A nanobody against the phosphorelay protein LuxU

The target is the phosphorelay protein LuxU from Vibrio: MELINKNKIAHLAQEIGEENVPILLDIFLSELSAYTQKLADQNLPDKIEYLKDISHALKSSAASFGADKLCAKAVDIDSKGKANCIFDEAEEVAAMRALIEETHRCYCHLMD

The starting nanobody, numbered sequentially along its chain, is: EVQLVESGGGLVQAGGSLRLSCVASGIDIGFYPLAWYRQPPGNERDWVATIYRSRTLYADSVKGRFTVSRDNAKNTLYLQMNSLEPEDTATYYCWDFADRIWGQGTLVTVSS

A model of the two together, with the target as the first chain:
Amino acid sequence: MELINKNKIAHLAQEIGEENVPILLDIFLSELSAYTQKLADQNLPDKIEYLKDISHALKSSAASFGADKLCAKAVDIDSKGKANCIFDEAEEVAAMRALIEETHRCYCHLMD
Amino acid sequence: EVQLVESGGGLVQAGGSLRLSCVASGIDIGFYPLAWYRQPPGNERDWVATIYRSRTLYADSVKGRFTVSRDNAKNTLYLQMNSLEPEDTATYYCWDFADRIWGQGTLVTVSS
Repeated sequence: MELINKNKIAHLAQEIGEENVPILLDIFLSELSAYTQKLADQNLPDKIEYLKDISHALKSSAASFGADKLCAKAVDIDSKGKANCIFDEAEEVAAMRALIEETHRCYCHLMD
Repeated sequence: EVQLVESGGGLVQAGGSLRLSCVASGIDIGFYPLAWYRQPPGNERDWVATIYRSRTLYADSVKGRFTVSRDNAKNTLYLQMNSLEPEDTATYYCWDFADRIWGQGTLVTVSS
């Protein structure tokens, strides 16, 4: 499973025009940054609830931009949340943060 | 199963207005990058507008006349079309970037 599926990005460019892909991608990357900042915030009162919320959103946004590893992680967390599974907060938050940061970095390199 | 159903098309005189709807099922549209496209008779589909989060983008030909919006509670995407021109005559489709599906379309005919 790829971190970023370049074929899905190329298909997006064909559909909406190459000039519009960076505009939408900037929104996605800004959201990824916001998610990692929130997950790192020591004062966030319910990190698991936030993790579930962003995972629900990431299922669609990561799929749209070809972030396949991130999408798979988001689907896993969203499914576990709907099944009322118990989360290891520290482990799940760290795993999601690392994956979002890696994904964000990879898109930044593609846009260079 | 994800489905998109467009409606609200019809015959309208130049200078008139129409509001198109796209009702989604199987997805929560609040998290999806969504678009309107149109296909003029005998031509290829052209991008019209995109909405992602609070960001809206428009093709130059429709800027100032068309407004894309959504109602998350009704799981519905809208296109408000004002100051319609005969060149706006087309079948209008909604598009879901995550699942890469089209609706069946709704025909708009603008008479002079």

All structures and changes in binding described here are computed predictions, and none has been checked by experiment.

The first variant is Y52->F in the nanobody's CDR2, where the tyrosine lies against target I27, F28, S61 and F65. Predicted binding is essentially unchanged, so the starting design remains the current lead. Phenylalanine keeps all these contacts except F28, while binder F97 gains target S64 and binder R100 loses target H11. The ring seems to matter more than its hydroxyl.

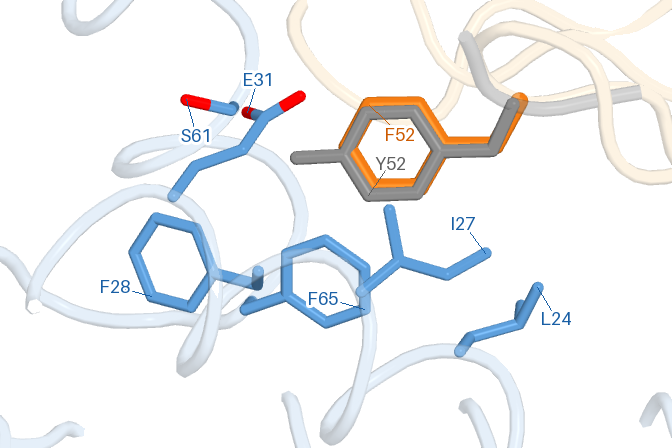
Y52->F, with the old side chain in gray, the new one in orange and target residues including I27, F28, S61 and F65 in blue. Here and below, any dashes link polar atoms that lie close in one sampled model; the text follows the consensus of the predictions, so the two can differ.

R55->Q changes a CDR2 arginine that rests on target I27. The mutation is predicted to improve binding, and this variant becomes the current lead. Glutamine touches both I23 and I27 of the target, and binder Y52 picks up target L24, although binder T50, F97 and R100 each give up some contact. A shorter, neutral but still polar side chain may sit more comfortably beside two isoleucines than a charged one.

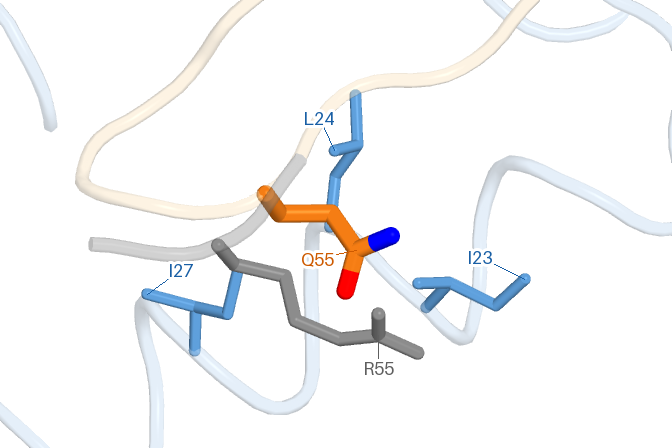
R55->Q beside target I23, L24 and I27.

L57->H replaces a CDR2 leucine that, in the current lead, sits against target N20, I23 and L24. It is predicted to impair binding severely. No reliable bound structure emerges, so there are no new contacts to read, but a polar imidazole is plausibly a poor partner for two aliphatic side chains.

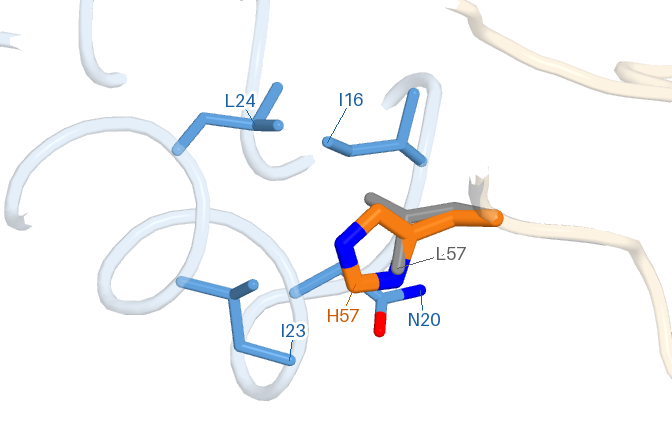
L57->H, overlaid on the earlier pose, with target N20, I23 and L24.

L57->T puts a small, beta-branched residue against the same target trio of N20, I23 and L24. A large loss of binding is predicted, and the nanobody cannot be placed with confidence. Threonine probably lacks the reach of leucine, and it brings a hydroxyl to a mostly greasy spot.

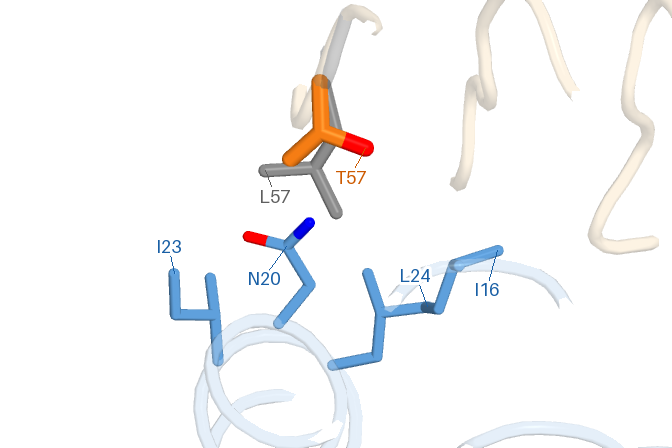
L57->T, overlaid on the earlier pose, near target I16, N20, I23 and L24.

L57->Y tries a large aromatic in place of the leucine on target N20, I23 and L24. This too is predicted to impair binding greatly, leaving the binding mode uncertain. Extra hydrophobic surface is apparently no substitute for the size and shape of leucine.

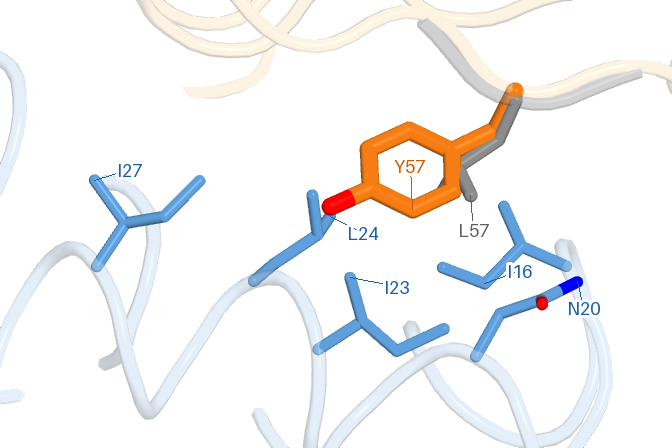
L57->Y, overlaid on the earlier pose, with target N20, I23, L24 and I27.

Q55->M exchanges the glutamine lying on target I23 and I27 for a nonpolar side chain of similar length. Predicted binding is sharply impaired, and the modelled complex is too uncertain to show why. Methionine would seem a natural partner for isoleucines, so the result suggests that the polar tip of glutamine has a role the contacts do not reveal.

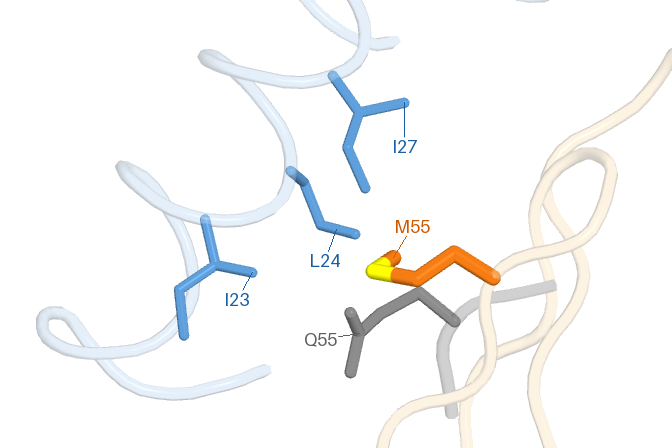
Q55->M next to target I23, L24 and I27.

With L57->S, the leucine covering target N20, I23 and L24 shrinks to a serine. The variant is predicted to impair binding heavily and yields no trustworthy complex. Serine presumably leaves most of that hydrophobic patch uncovered.

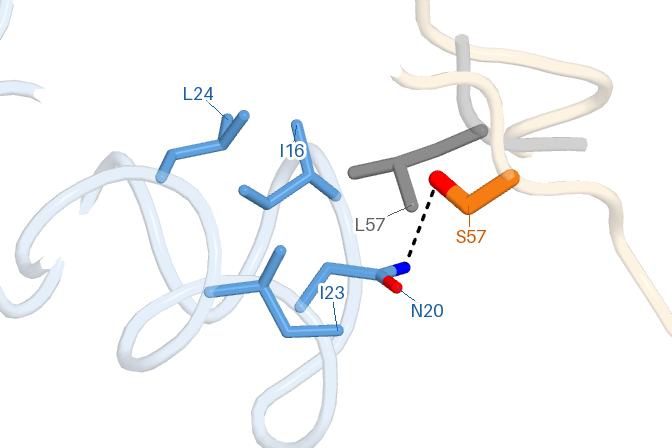
L57->S with target I16, N20, I23 and L24.

Y52->I removes a ring that, in the current lead, contacts target L24, I27 and F65 and hydrogen bonds through its hydroxyl to target E31. The change is predicted to impair binding. Isoleucine holds on to I27 and F65 but loses L24 and the hydrogen bond. Other contacts shift too: binder P33 moves from target S64 to S60 and S61, and binder Y37 loses its hydrogen bond to target E15. A branched aliphatic probably cannot span this patch as a flat ring does.

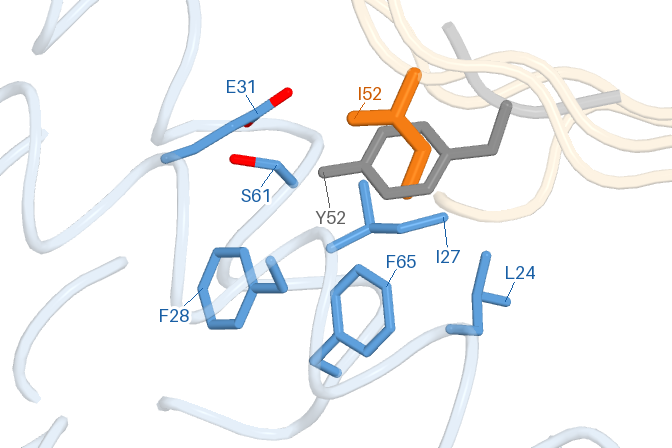
Y52->I among target L24, I27, E31 and F65.

Q55->W puts an indole where glutamine meets target I23 and I27. The prediction is for much weaker binding, with no dependable placement on the target. Bulk may contribute, but taken with methionine, the result suggests that this position prefers a polar end despite its greasy neighbors.

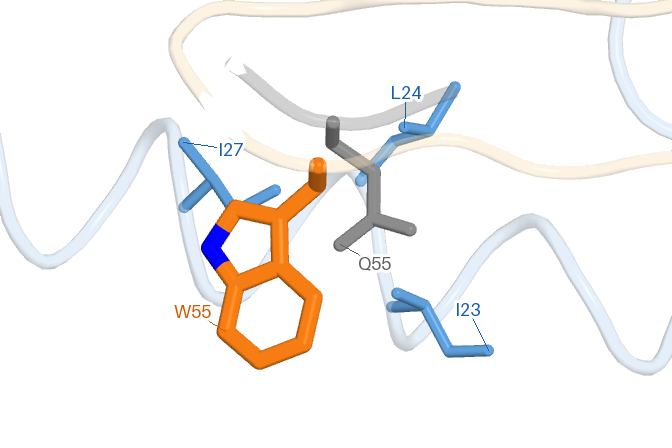
Q55->W beside target I23, L24 and I27.

Y52->Q offers a flexible amide in place of the tyrosine that touches target L24, I27 and F65 and bonds to E31. It is predicted to impair binding drastically, and its contacts cannot be assigned. Glutamine could in principle make a hydrogen bond, but it lacks the broad nonpolar face this patch appears to need.

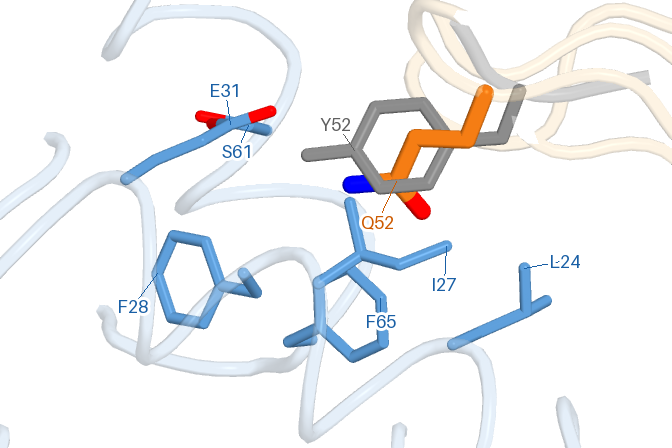
Y52->Q with target L24, I27, E31 and F65.

In CDR3, F97->N replaces a phenylalanine that leans on target L12 and S64. Binding is predicted to stay about level, and the current lead is retained. Asparagine trades that packing for a hydrogen bond to the backbone of target S64, while binder A98 loses its own backbone hydrogen bond to that serine. The gain and the losses may roughly cancel.

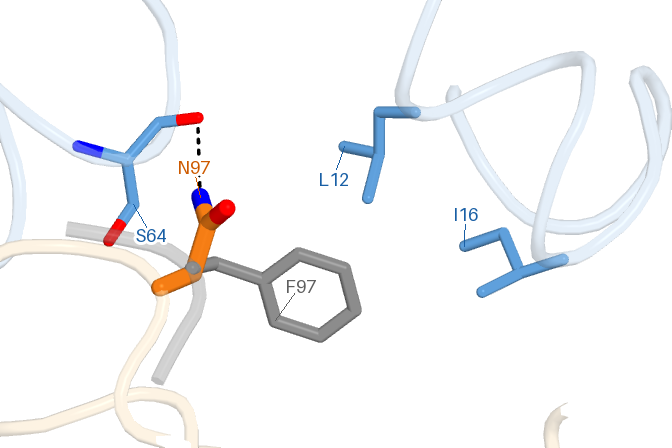
F97->N near target L12, I16 and S64.

A98->F enlarges the neighboring alanine, which sits on target S60 and makes the backbone hydrogen bond to target S64. The mutation is predicted to impair binding strongly, and no convincing complex is found. With the binder's backbone so close to the target helix, there is probably no room for a phenyl ring.

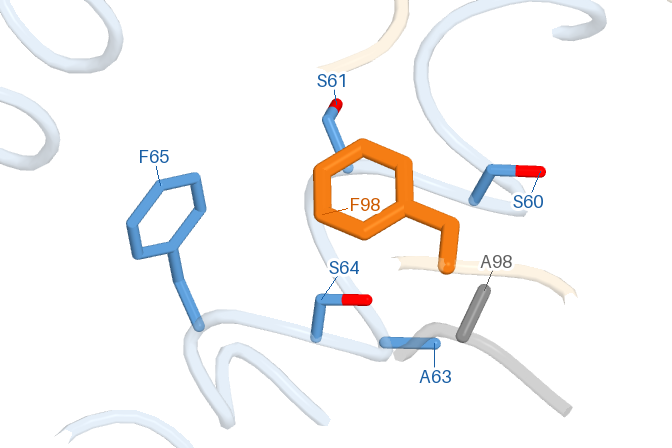
A98->F with target S60, S61, A63, S64 and F65.

L57->N swaps the leucine on target N20, I23 and L24 for a polar residue of similar size and branching. Predicted binding falls steeply, again without a reliable structure. Because the shape is nearly preserved, this variant points most directly to the hydrophobic character of leucine as the feature that counts.

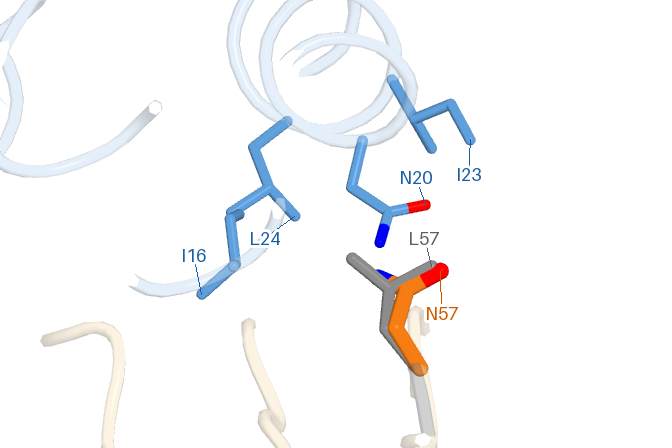
L57->N, overlaid on the earlier pose, beside target N20, I23 and L24.

Y52->W widens the aromatic that lies on target L24, I27 and F65 and bonds to E31. It is predicted to impair binding by a wide margin, and the docking becomes uncertain. Since phenylalanine is tolerated, the likely explanation is a site that fits one six-membered ring and cannot take an indole.

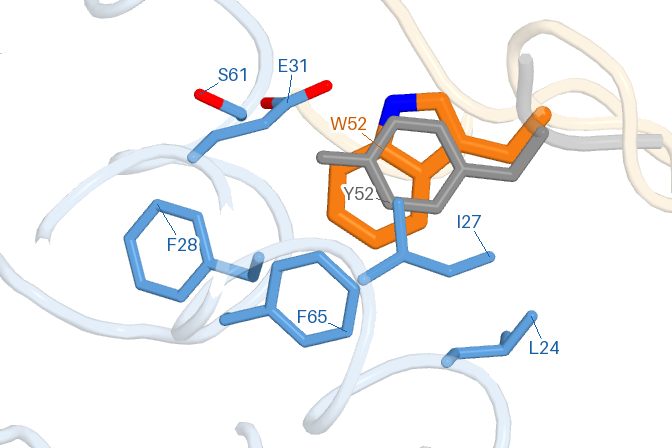
Y52->W, overlaid on the earlier pose, among target L24, I27, F28 and F65.

F97->P puts proline in place of the CDR3 ring that touches target L12 and S64. This is predicted to impair binding. Proline only grazes L12, and the backbone hydrogen bond from binder A98 to target S64 disappears. Asparagine loses that bond too but supplies another, whereas proline offers no replacement and may also constrain the loop.

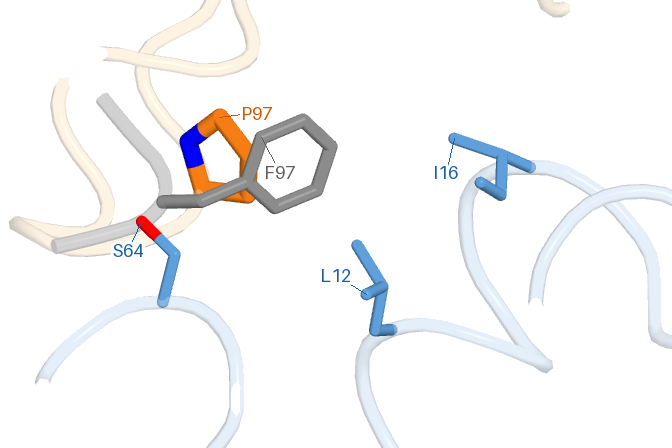
F97->P with target L12, I16 and S64.

In CDR1, Y32->E turns a tyrosine resting on target S60 into an acid. The mutation is predicted to improve binding greatly, and the current lead now carries R55->Q + Y32->E. Glutamate still contacts S60, so the visible changes are nearby: binder D28 gains a hydrogen bond to target H56, binder P33 gains contact with target F65, and binder F31 loses a backbone hydrogen bond to S60. Removing the ring may let the loop settle differently. The glutamate itself forms no salt bridge, and the contacts only partly explain a gain this large.

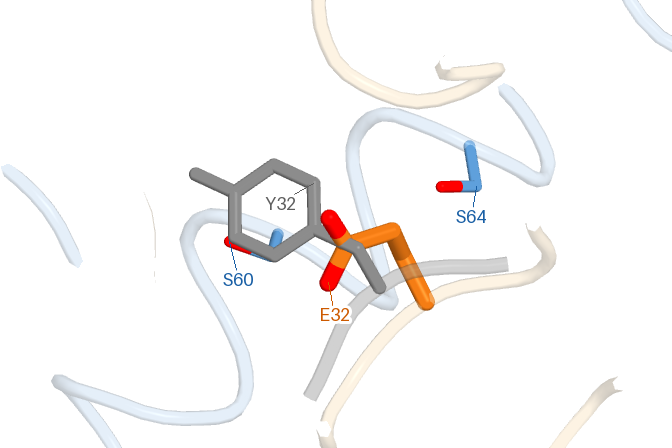
Y32->E beside target S60 and S64.

F31->V shortens the adjacent CDR1 residue, whose ring covers target H56 and A57. Weaker binding is predicted. Valine reaches only A57, and the new hydrogen bond between binder D28 and target H56 is lost. The phenyl ring probably both packs against the histidine and helps keep it aligned with the aspartate.

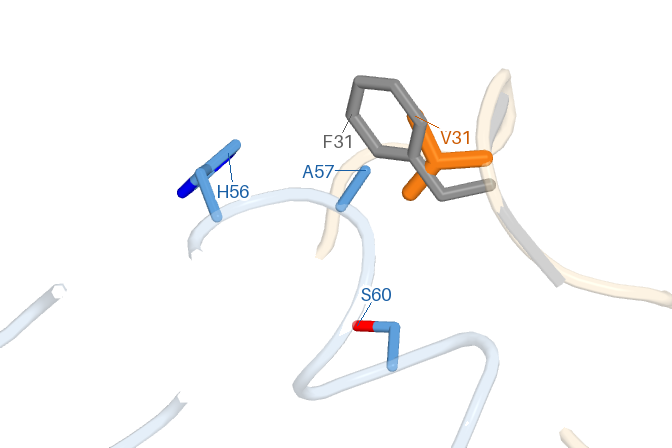
F31->V with target H56, A57 and S60.

F97->W places a larger aromatic where phenylalanine meets target L12 and S64. It is predicted to improve binding and joins the current lead. Tryptophan leaves S64 and spreads over target H11, L12 and E15, while binder R100 gains a hydrogen bond to the backbone of S64. In CDR2, Y52 loses contact with target F28 and L57 with target I23. The broader coverage of the helix around L12 likely outweighs those losses.

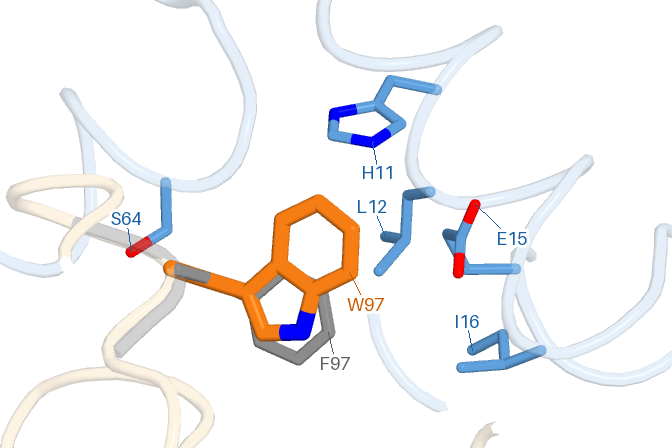
F97->W with target H11, L12, E15, I16 and S64.

T50->F enlarges a CDR2 threonine that only brushes target I16 and L24. The variant is predicted to impair binding severely and is not kept. Phenylalanine does pack against L24, and binder Y52 regains target F28, but binder R100 loses its hydrogen bond to target S64. In CDR1, E32 switches from packing to hydrogen bonding with target S60, which binder P33 now also touches. These mixed changes do not account for so large a loss, though the ring may be crowding the middle of the interface.

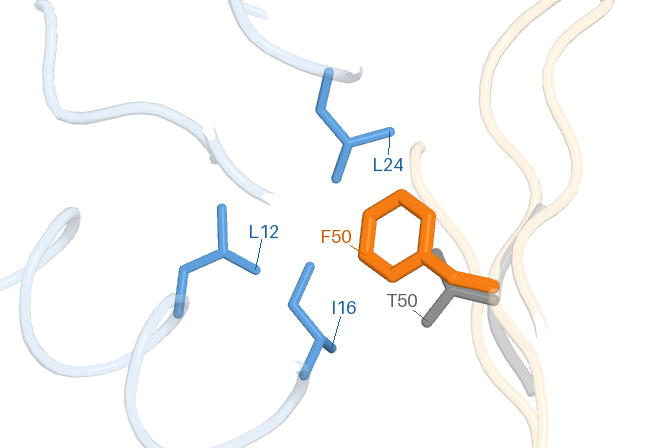
T50->F near target L12, I16 and L24.

The best design overall carries R55->Q + Y32->E + F97->W. Its interface is modelled with confidence, and it is predicted to bind far better than the starting nanobody. Its sequence is: EVQLVESGGGLVQAGGSLRLSCVASGIDIGFEPLAWYRQPPGNERDWVATIYRSQTLYADSVKGRFTVSRDNAKNTLYLQMNSLEPEDTATYYCWDWADRIWGQGTLVTVSS

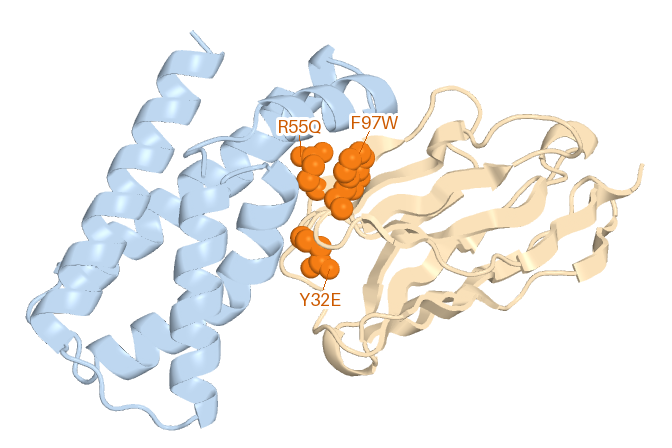
The whole final complex, with the target in pale blue, the binder in pale orange and the side chains that differ from the start as orange spheres.

The predictions favor a binder that covers the hydrophobic surface around target I23, L24, I27 and F65 with closely fitted side chains. Binder position 52 wants a single aromatic ring, either tyrosine or phenylalanine. Position 57 wants leucine over every replacement tried, although all of those carry a polar group and other aliphatics are untested. Beside them, position 55 does best with neutral, polar glutamine.

Around this core, the predictions favor tryptophan at binder position 97 against target H11, L12 and E15, phenylalanine at 31 against target H56 and A57, and glutamate over tyrosine at 32 beside target S60. The final model also has a salt bridge from binder R53 to target E31, and hydrogen bonds from binder D28 to target H56 and from binder Y37 to target E15, though no mutation tests these residues directly. The things to avoid on the binder are phenylalanine at the small positions 50 and 98, methionine or tryptophan at 55, polar residues at 57, a nonaromatic or oversized side chain at 52, valine at 31 and proline at 97.